# A nanobody against a Bacillaceae PilZ domain-containing protein

A phenylalanine on a β-strand is the most distinctive residue of this site, which belongs to a PilZ domain-containing protein from Bacillaceae. Neighboring strands, loops and a helix complete the surface facing the nanobody. The structures here are models, and every verdict on binding is a prediction drawn from a modeled interface, with nothing measured.

Target sequence: MRYRREESFRYKFITPLYCFYSIGNKEEQLKDGKILDLSPNGLRLETSIDLPLATTSIHLTFGLNSNSIRVTGDIQWKKTYSKTCIAGLQLQNDEALKQKIINELKEYVKRERKSGLLNKH

Starting nanobody: QVQLQESGGGLVQAGGSLRLSCAASGGTSDILQMAWFRQAPGKAREFAAGIRWMDGKADYEDSVKGRFTISRDNAKNTMYLQMNSLKPEDTAVYYCAAWVGGPGGGDYKEEDFQYWGKGTQVTVSS

Computed backbone of the complex, before any changes:
């Protein structure tokens, strides 16, 4: 069903997606992170540092399919480990950006299927 | 489609300096990292230096650290490699590469880069 697929467009990456992020301010303190899964409304972010309070915005830049995507997310939860932090973010996306993420994920999945077919030849 | 053109290669004596340039055109707003790779005669192509496009944070292979400086000019969509204290073992074809995102990345693995220049020859004589 189309509406269920749109709401279930959370894709779990086999190899986490490398991203850049900044905390609170969009400026100068750019850090590295990894996106574990992505949907139009949310993502899980893995970092090498502890992340701040849930009210703090995280600004992310990442690429799919040769296009850069910029989103802002609010931390909903986090789990802190000795060397990493994993956080769930709710994205502040308007409908245009949600549709862009949907389209990029659909394209990405198509490329993965074609890659799998080519490997069988 | 991002297109990359290297320039600035040439012949130089050991201890000398060269500055390489890589001009990017096409979908340059999608570039997240750029790098210089080099291929010495008879050897595999290896990472030399890389730069995060958004903030200019640089990373270097150990053998060039302290001698090479990578930089970028966002207004000109151009990456530079200043190579000082050159040694004969720096002789190689130097390739400019661009990464526009995807799984992997961040560690400057050759297989992650989608766009490549044709290379520019650097020859360091004894």
């Amino acid at each position: 069903m189309r509406y269920r697929r749109e709401e279930s467009f959370r894709y779990k990456f086999i190899t986490p997606l490398y991203c850049f992020y900044s905390i609170g301010n969009k400026e100068e303190q750019l850090k590295d992170g990894k996106i574990l899964d992505l949907s139009p409304n949310g993502l899980r972010l893995e970092t090498s540092i502890d992340l701040p309070l849930a009210t703090t915005s995280i600004h992310l830049t990442f690429g799919l399919n040769s296009n850069s995507i910029r989103v802002t997310g609010d931390i909903q939860w986090k789990k802190t480990y000795s060397k990493t932090c994993i956080a769930g973010l709710q994205l502040q996306n308007d409908e245009a950006l949600k549709q862009k993420i949907i389209n990029e994920l659909k394209e990405y999945v198509k490329r993965e299927r074609k890659s799998g077919l080519l490997n069988k030849h | 489609q991002v297109q990359l053109q290297e320039s600035g290669g040439g012949l130089v004596q050991a201890g000398g300096s060269l500055r390489l340039s890589c001009a990017a055109s096409g979908g340059t707003s999608d570039i997240l990292q750029m790098a210089w790779f080099r291929q010495a005669p008879g050897k595999a192509r290896e990472f030399a230096a890389g730069i995060r496009w958004m903030d200019g944070k640089a990373d270097y292979e150990d053998s060039v650290k302290g001698r090479f400086t990578i930089s970028r000019d966002n207004a000109k969509n151009t990456m530079y490699l200043q190579m000082n204290s050159l040694k004969p073992e720096d002789t190689a074809v130097y390739y400019c590469a661009a990464w526009v995102g995807g799984p992997g990345g961040g560690d400057y693995k050759e297989e992650d880069f989608q766009y490549w220049g044709k290379g520019t020859q650097v020859t360091v004589s004894s």

Numbering runs sequentially along each chain, without an antibody scheme. All mutations are in the nanobody, and each mutant is made from and compared with the incumbent, the best design so far.

## The CDR3 proline and the CDR2 contacts

Pro103→Gly removes a CDR3 ring that rests against target Thr15, Leu17 and Tyr108. The mutation is predicted to be tolerated, with an essentially unchanged ranking, and the starting design stays. Glycine only grazes Leu17, so the proline's contacts appear dispensable.

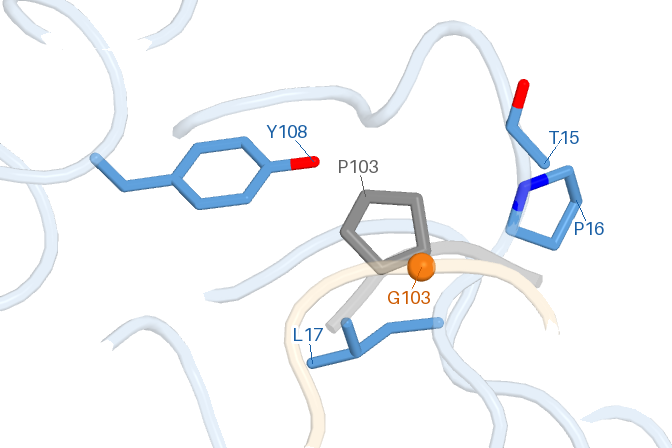
Pro103→Gly near target Thr15, Leu17 and Tyr108, with the old side chain gray, the new one orange and target residues blue. Throughout, dashed lines are the polar contacts of just the one model drawn; some don't hold up in repeat predictions, and the text doesn't count them.

Arg52→Tyr replaces a CDR2 residue that lies against target Phe20, hydrogen-bonds to the backbone of target Leu30 and forms a salt bridge with target Asp32. Predicted affinity is far lower. No reliable pose emerges, probably because a neutral ring cannot reproduce arginine's polar interactions.

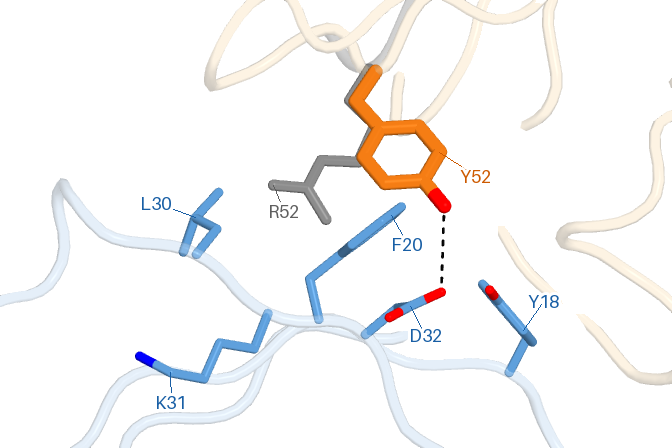
Arg52→Tyr beside target Phe20, Leu30 and Asp32.

Arg52→Ser tries a small side chain in place of those same contacts. This mutant ranks lower, and its placement is uncertain. Serine is uncharged and presumably too short to reach arginine's partners.

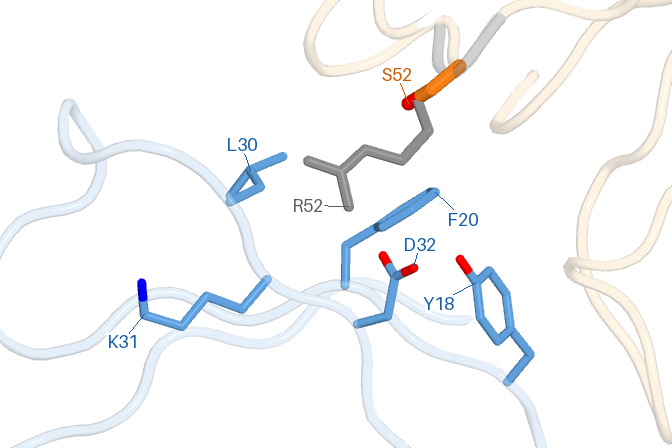
Arg52→Ser with target Phe20, Leu30 and Asp32.

Asp55→Ser alters a CDR2 residue whose contact is with target Leu30. It is predicted to be highly damaging, leaving no dependable pose. That contact does not explain so large a loss, though aspartate may help shape the loop.

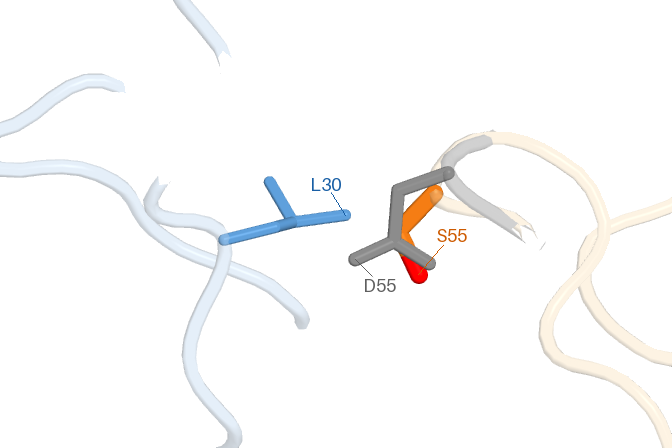
Asp55→Ser near target Leu30, with the mutant laid onto the incumbent's pose.

## CDR3 and the CDR1 leucine

Trp99→Asn and Pro103→Val come together in CDR3, where tryptophan meets target Tyr18 and proline meets target Thr15, Leu17 and Tyr108. The pair is computed to be very unfavorable, and the model cannot place it confidently. Since glycine is tolerated at 103, losing the aromatic contact is the likelier cause, but neither mutation is isolated.

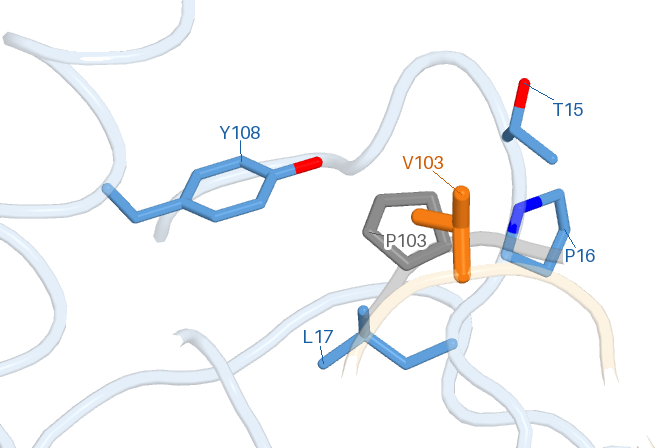
The Pro103→Val mutation near target Thr15, Leu17 and Tyr108.

Gly101→Thr adds a branched side chain where CDR3 just brushes target Gly63. The mutant ranks far lower, without a trustworthy pose. Adjacent nanobody Gly102 makes a backbone-to-backbone hydrogen bond with Gly63, and that close approach may depend on glycine's size or flexibility at 101.

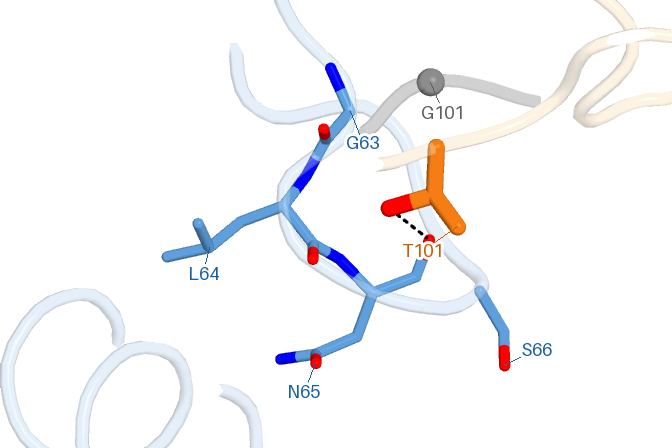
Gly101→Thr alongside target residues Gly63 through Ser66.

Leu32→Tyr enlarges a CDR1 side chain nestled against target Phe20, Thr61 and Phe62. It is predicted to destabilize the complex severely. The binding geometry is unresolved, but a rigid aromatic ring plausibly overfills the space.

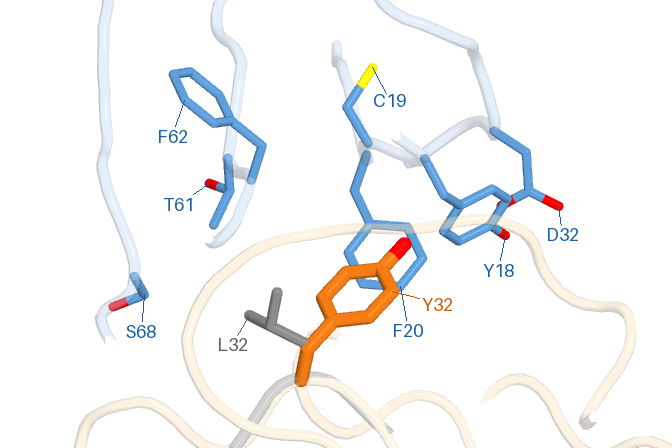
Leu32→Tyr among target Phe20, Thr61 and Phe62, with the mutant laid onto the incumbent's pose.

Val100→Leu and Pro103→Ile change the CDR3 residues facing, respectively, target Ser66 and the Thr15, Leu17 and Tyr108 patch. The combination is predicted to be advantageous, and both mutations enter the incumbent. Leu100 keeps the Ser66 contact, while Ile103 retains Thr15. Leucine may fit the target loop better, or removing proline may relax CDR3, but the contacts do not settle the cause.

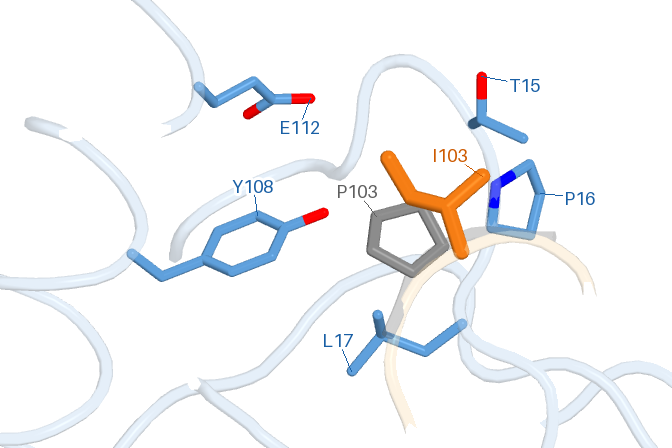
The Pro103→Ile mutation beside target Thr15, Leu17 and Tyr108.

## The surface around target Phe20 and Leu30

Arg52→Lys preserves the charge of a residue that now leans on target Phe20 and Leu30 and pairs with target Asp32. Predicted affinity is much lower, and no convincing pose is found. Charge alone seems insufficient: arginine's flat guanidinium group can lie against a ring while donating hydrogen bonds in several directions.

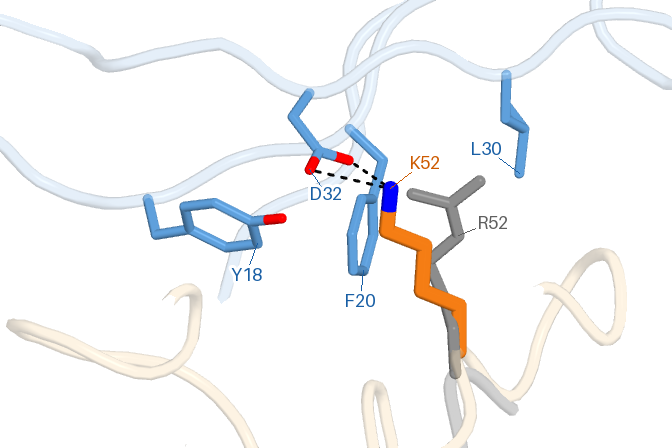
Arg52→Lys next to target Phe20, Leu30 and Asp32.

Met54→Leu swaps a flexible CDR2 side chain touching target Leu30 and Thr61 for a branched one. This is predicted to stabilize the complex, and the mutant becomes the incumbent. Leu54 keeps both partners and adds target Phe20, which nanobody Leu32 also regains. Leucine's shape probably fills this largely nonpolar patch more snugly.

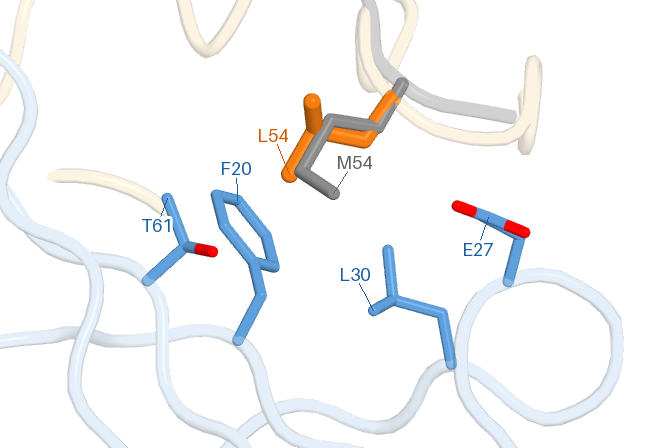
Met54→Leu among target Phe20, Leu30 and Thr61.

Arg52→Ile removes the links to target Phe20, Leu30 and Asp32, while Gly105→Ser alters a CDR3 residue at the fringe of target Tyr18. Together they rank far lower and yield no credible pose. Losing arginine could suffice, given the earlier substitutions, so serine's effect is unknown.

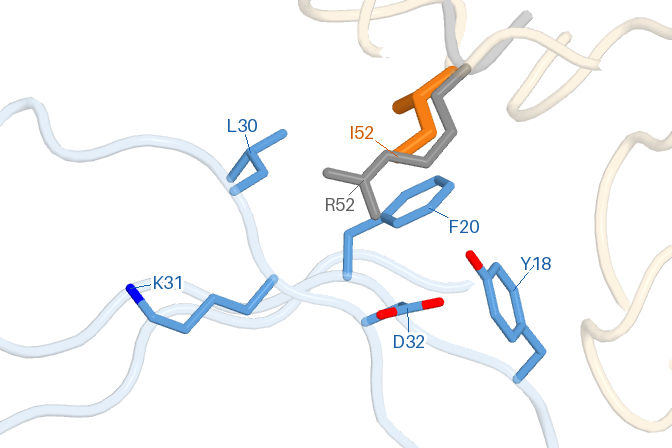
The Arg52→Ile mutation facing target Phe20, Leu30 and Asp32.

## CDR1 and CDR3 along the target's loop and strands

Asp30→Pro is paired with Gly106→Leu. The CDR1 aspartate contacts target Asn67 and hydrogen-bonds to both the backbone and side chain of target Ser68, while the CDR3 glycine skims target Tyr18. The mutant is computed to be strongly unfavorable, with its position on the target in doubt. Proline cannot supply aspartate's side-chain hydrogen bonds, although leucine might also disturb CDR3.

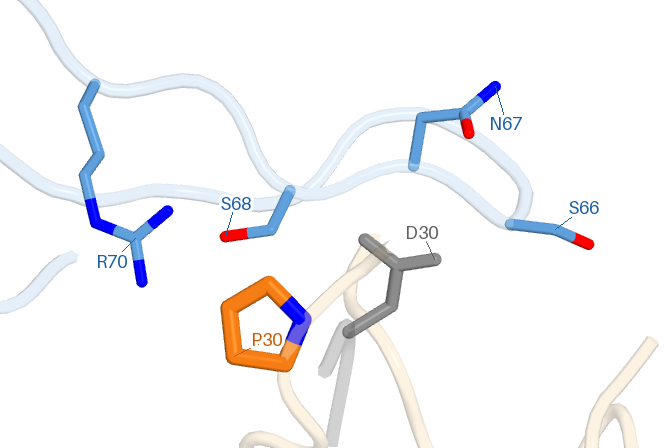
The Asp30→Pro mutation by target Ser66, Asn67 and Ser68.

Leu32→Trp and Trp99→Tyr change the residue against target Phe20 and Phe62 and the one against target Tyr18. The pair is predicted to be severely damaging, and no firm pose results. Crowding at 32 would agree with the tyrosine mutant there, but the smaller ring at 99 may contribute.

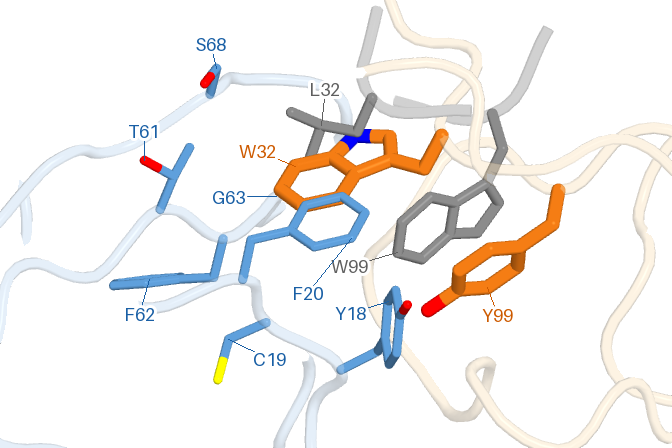
Leu32→Trp and Trp99→Tyr with target Tyr18, Phe20 and Phe62.

## Nonpolar side chains of the three loops

Leu54→Glu and Leu100→Thr put polar groups where the leucines touch, respectively, target Phe20, Leu30 and Thr61, and target Ser66. This mutant ranks far lower. Glu54 retains only Leu30, and Thr100 stays against Ser66. Elsewhere, nanobody Asp30 gains contact with Ser66, nanobody Tyr115 hydrogen-bonds to it, and nanobody Arg52 presses against Leu30. These gains apparently fail to compensate for a charge in the nonpolar patch, the change at 100, or both.

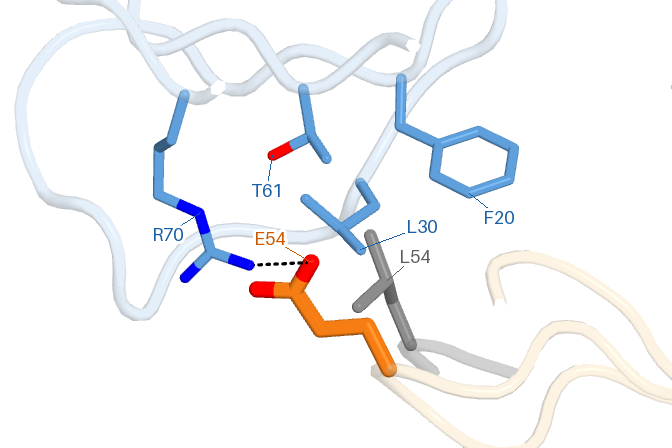
The Leu54→Glu mutation near target Phe20, Leu30 and Thr61.

Leu100→Ser shortens the side chain against target Ser66, and Gly105→Val adds bulk at the edge of target Tyr18. Predicted affinity falls sharply, with no well-defined pose. Reduced packing at 100 and restricted loop flexibility at 105 are both plausible.

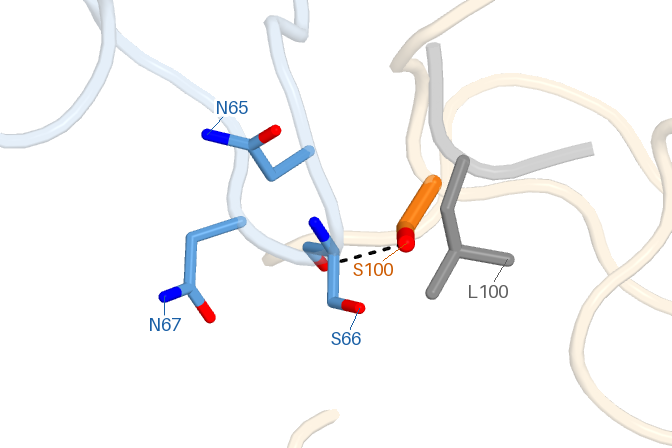
The Leu100→Ser mutation opposite target Asn65, Ser66 and Asn67.

Leu54→Trp puts a large ring where leucine meets target Phe20, Leu30 and Thr61, and Gly101→Ala adds a methyl group where glycine grazes target Gly63. The combination is predicted to destabilize the complex greatly, and its docking is uncertain. Tryptophan may be too bulky, or even alanine may disrupt position 101.

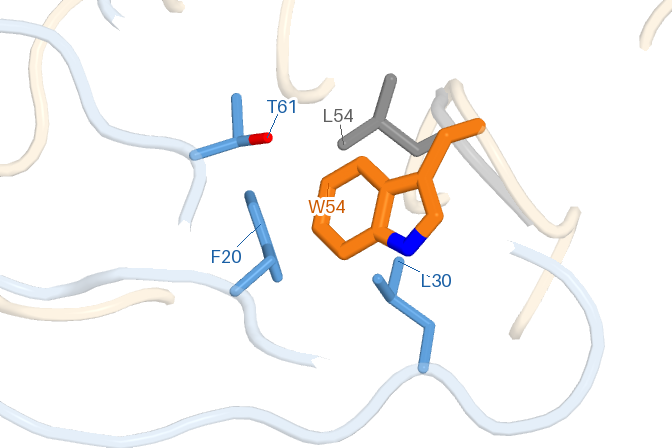
The Leu54→Trp mutation by target Phe20, Leu30 and Thr61, with the mutant laid onto the incumbent's pose.

Gln33→Leu changes a polar CDR1 residue lying on target Phe20, alongside Ile103→Arg, whose isoleucine now only brushes target Tyr108. The mutant ranks higher, and both mutations are kept. Leu33 holds the Phe20 contact while nanobody Leu32 loses it, and Arg103 remains marginal to Tyr108. A more nonpolar partner for Phe20 and a more soluble residue at the periphery could each help, but their contributions cannot be separated.

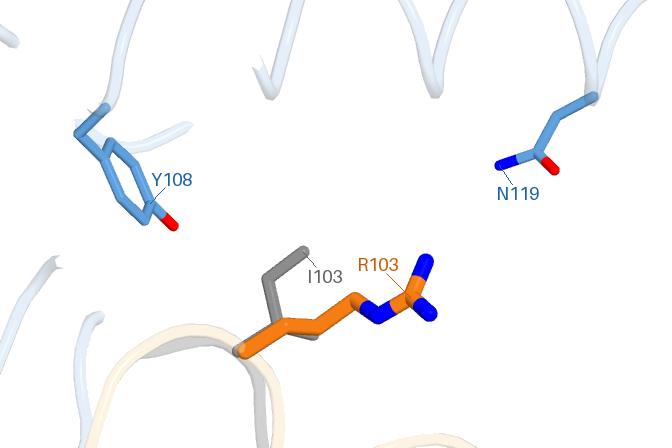
The Ile103→Arg mutation with target Tyr108 and Asn119.

## The resulting complex

The best design carries Gln33→Leu, Met54→Leu, Val100→Leu and Pro103→Arg relative to the start. It ranks far higher than the starting nanobody, and its interface is predicted with confidence.

Final nanobody: QVQLQESGGGLVQAGGSLRLSCAASGGTSDILLMAWFRQAPGKAREFAAGIRWLDGKADYEDSVKGRFTISRDNAKNTMYLQMNSLKPEDTAVYYCAAWLGGRGGGDYKEEDFQYWGKGTQVTVSS

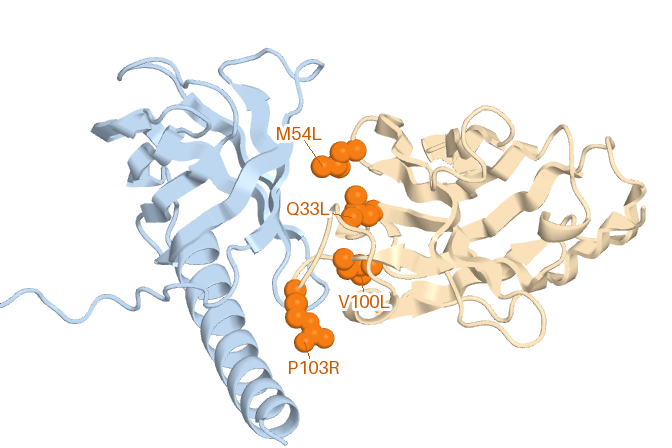
The whole final complex, with the target pale blue, the nanobody pale orange and side chains that differ from the start shown as orange spheres.

## What this target wants

The predictions favor medium-sized aliphatic side chains around target Phe20, Leu30, Thr61 and Phe62. Leucine at nanobody 54 is the one gain isolated to a single mutation. Leucine also suits position 32, where aromatic rings are best avoided, and appears at 33 in the best design. Glutamate and tryptophan at 54 fare poorly, though both are tested only in pairs.

The strongest polar preference is for nanobody Arg52, bridging to target Asp32, which even lysine does not replace. The predictions also favor keeping nanobody Asp55 and, on weaker evidence from paired mutations, nanobody Asp30 against target Ser68.

In CDR3, they favor Trp99 against target Tyr18, leucine over small polar residues at 100 against target Ser66, and glycine at 101 beside the backbone bond from Gly102 to target Gly63. Glycines 105 and 106 are safest retained, although neither is tested alone. Position 103 appears the most permissive, with glycine, proline, isoleucine and arginine all present in designs that rank at least about as well as the start.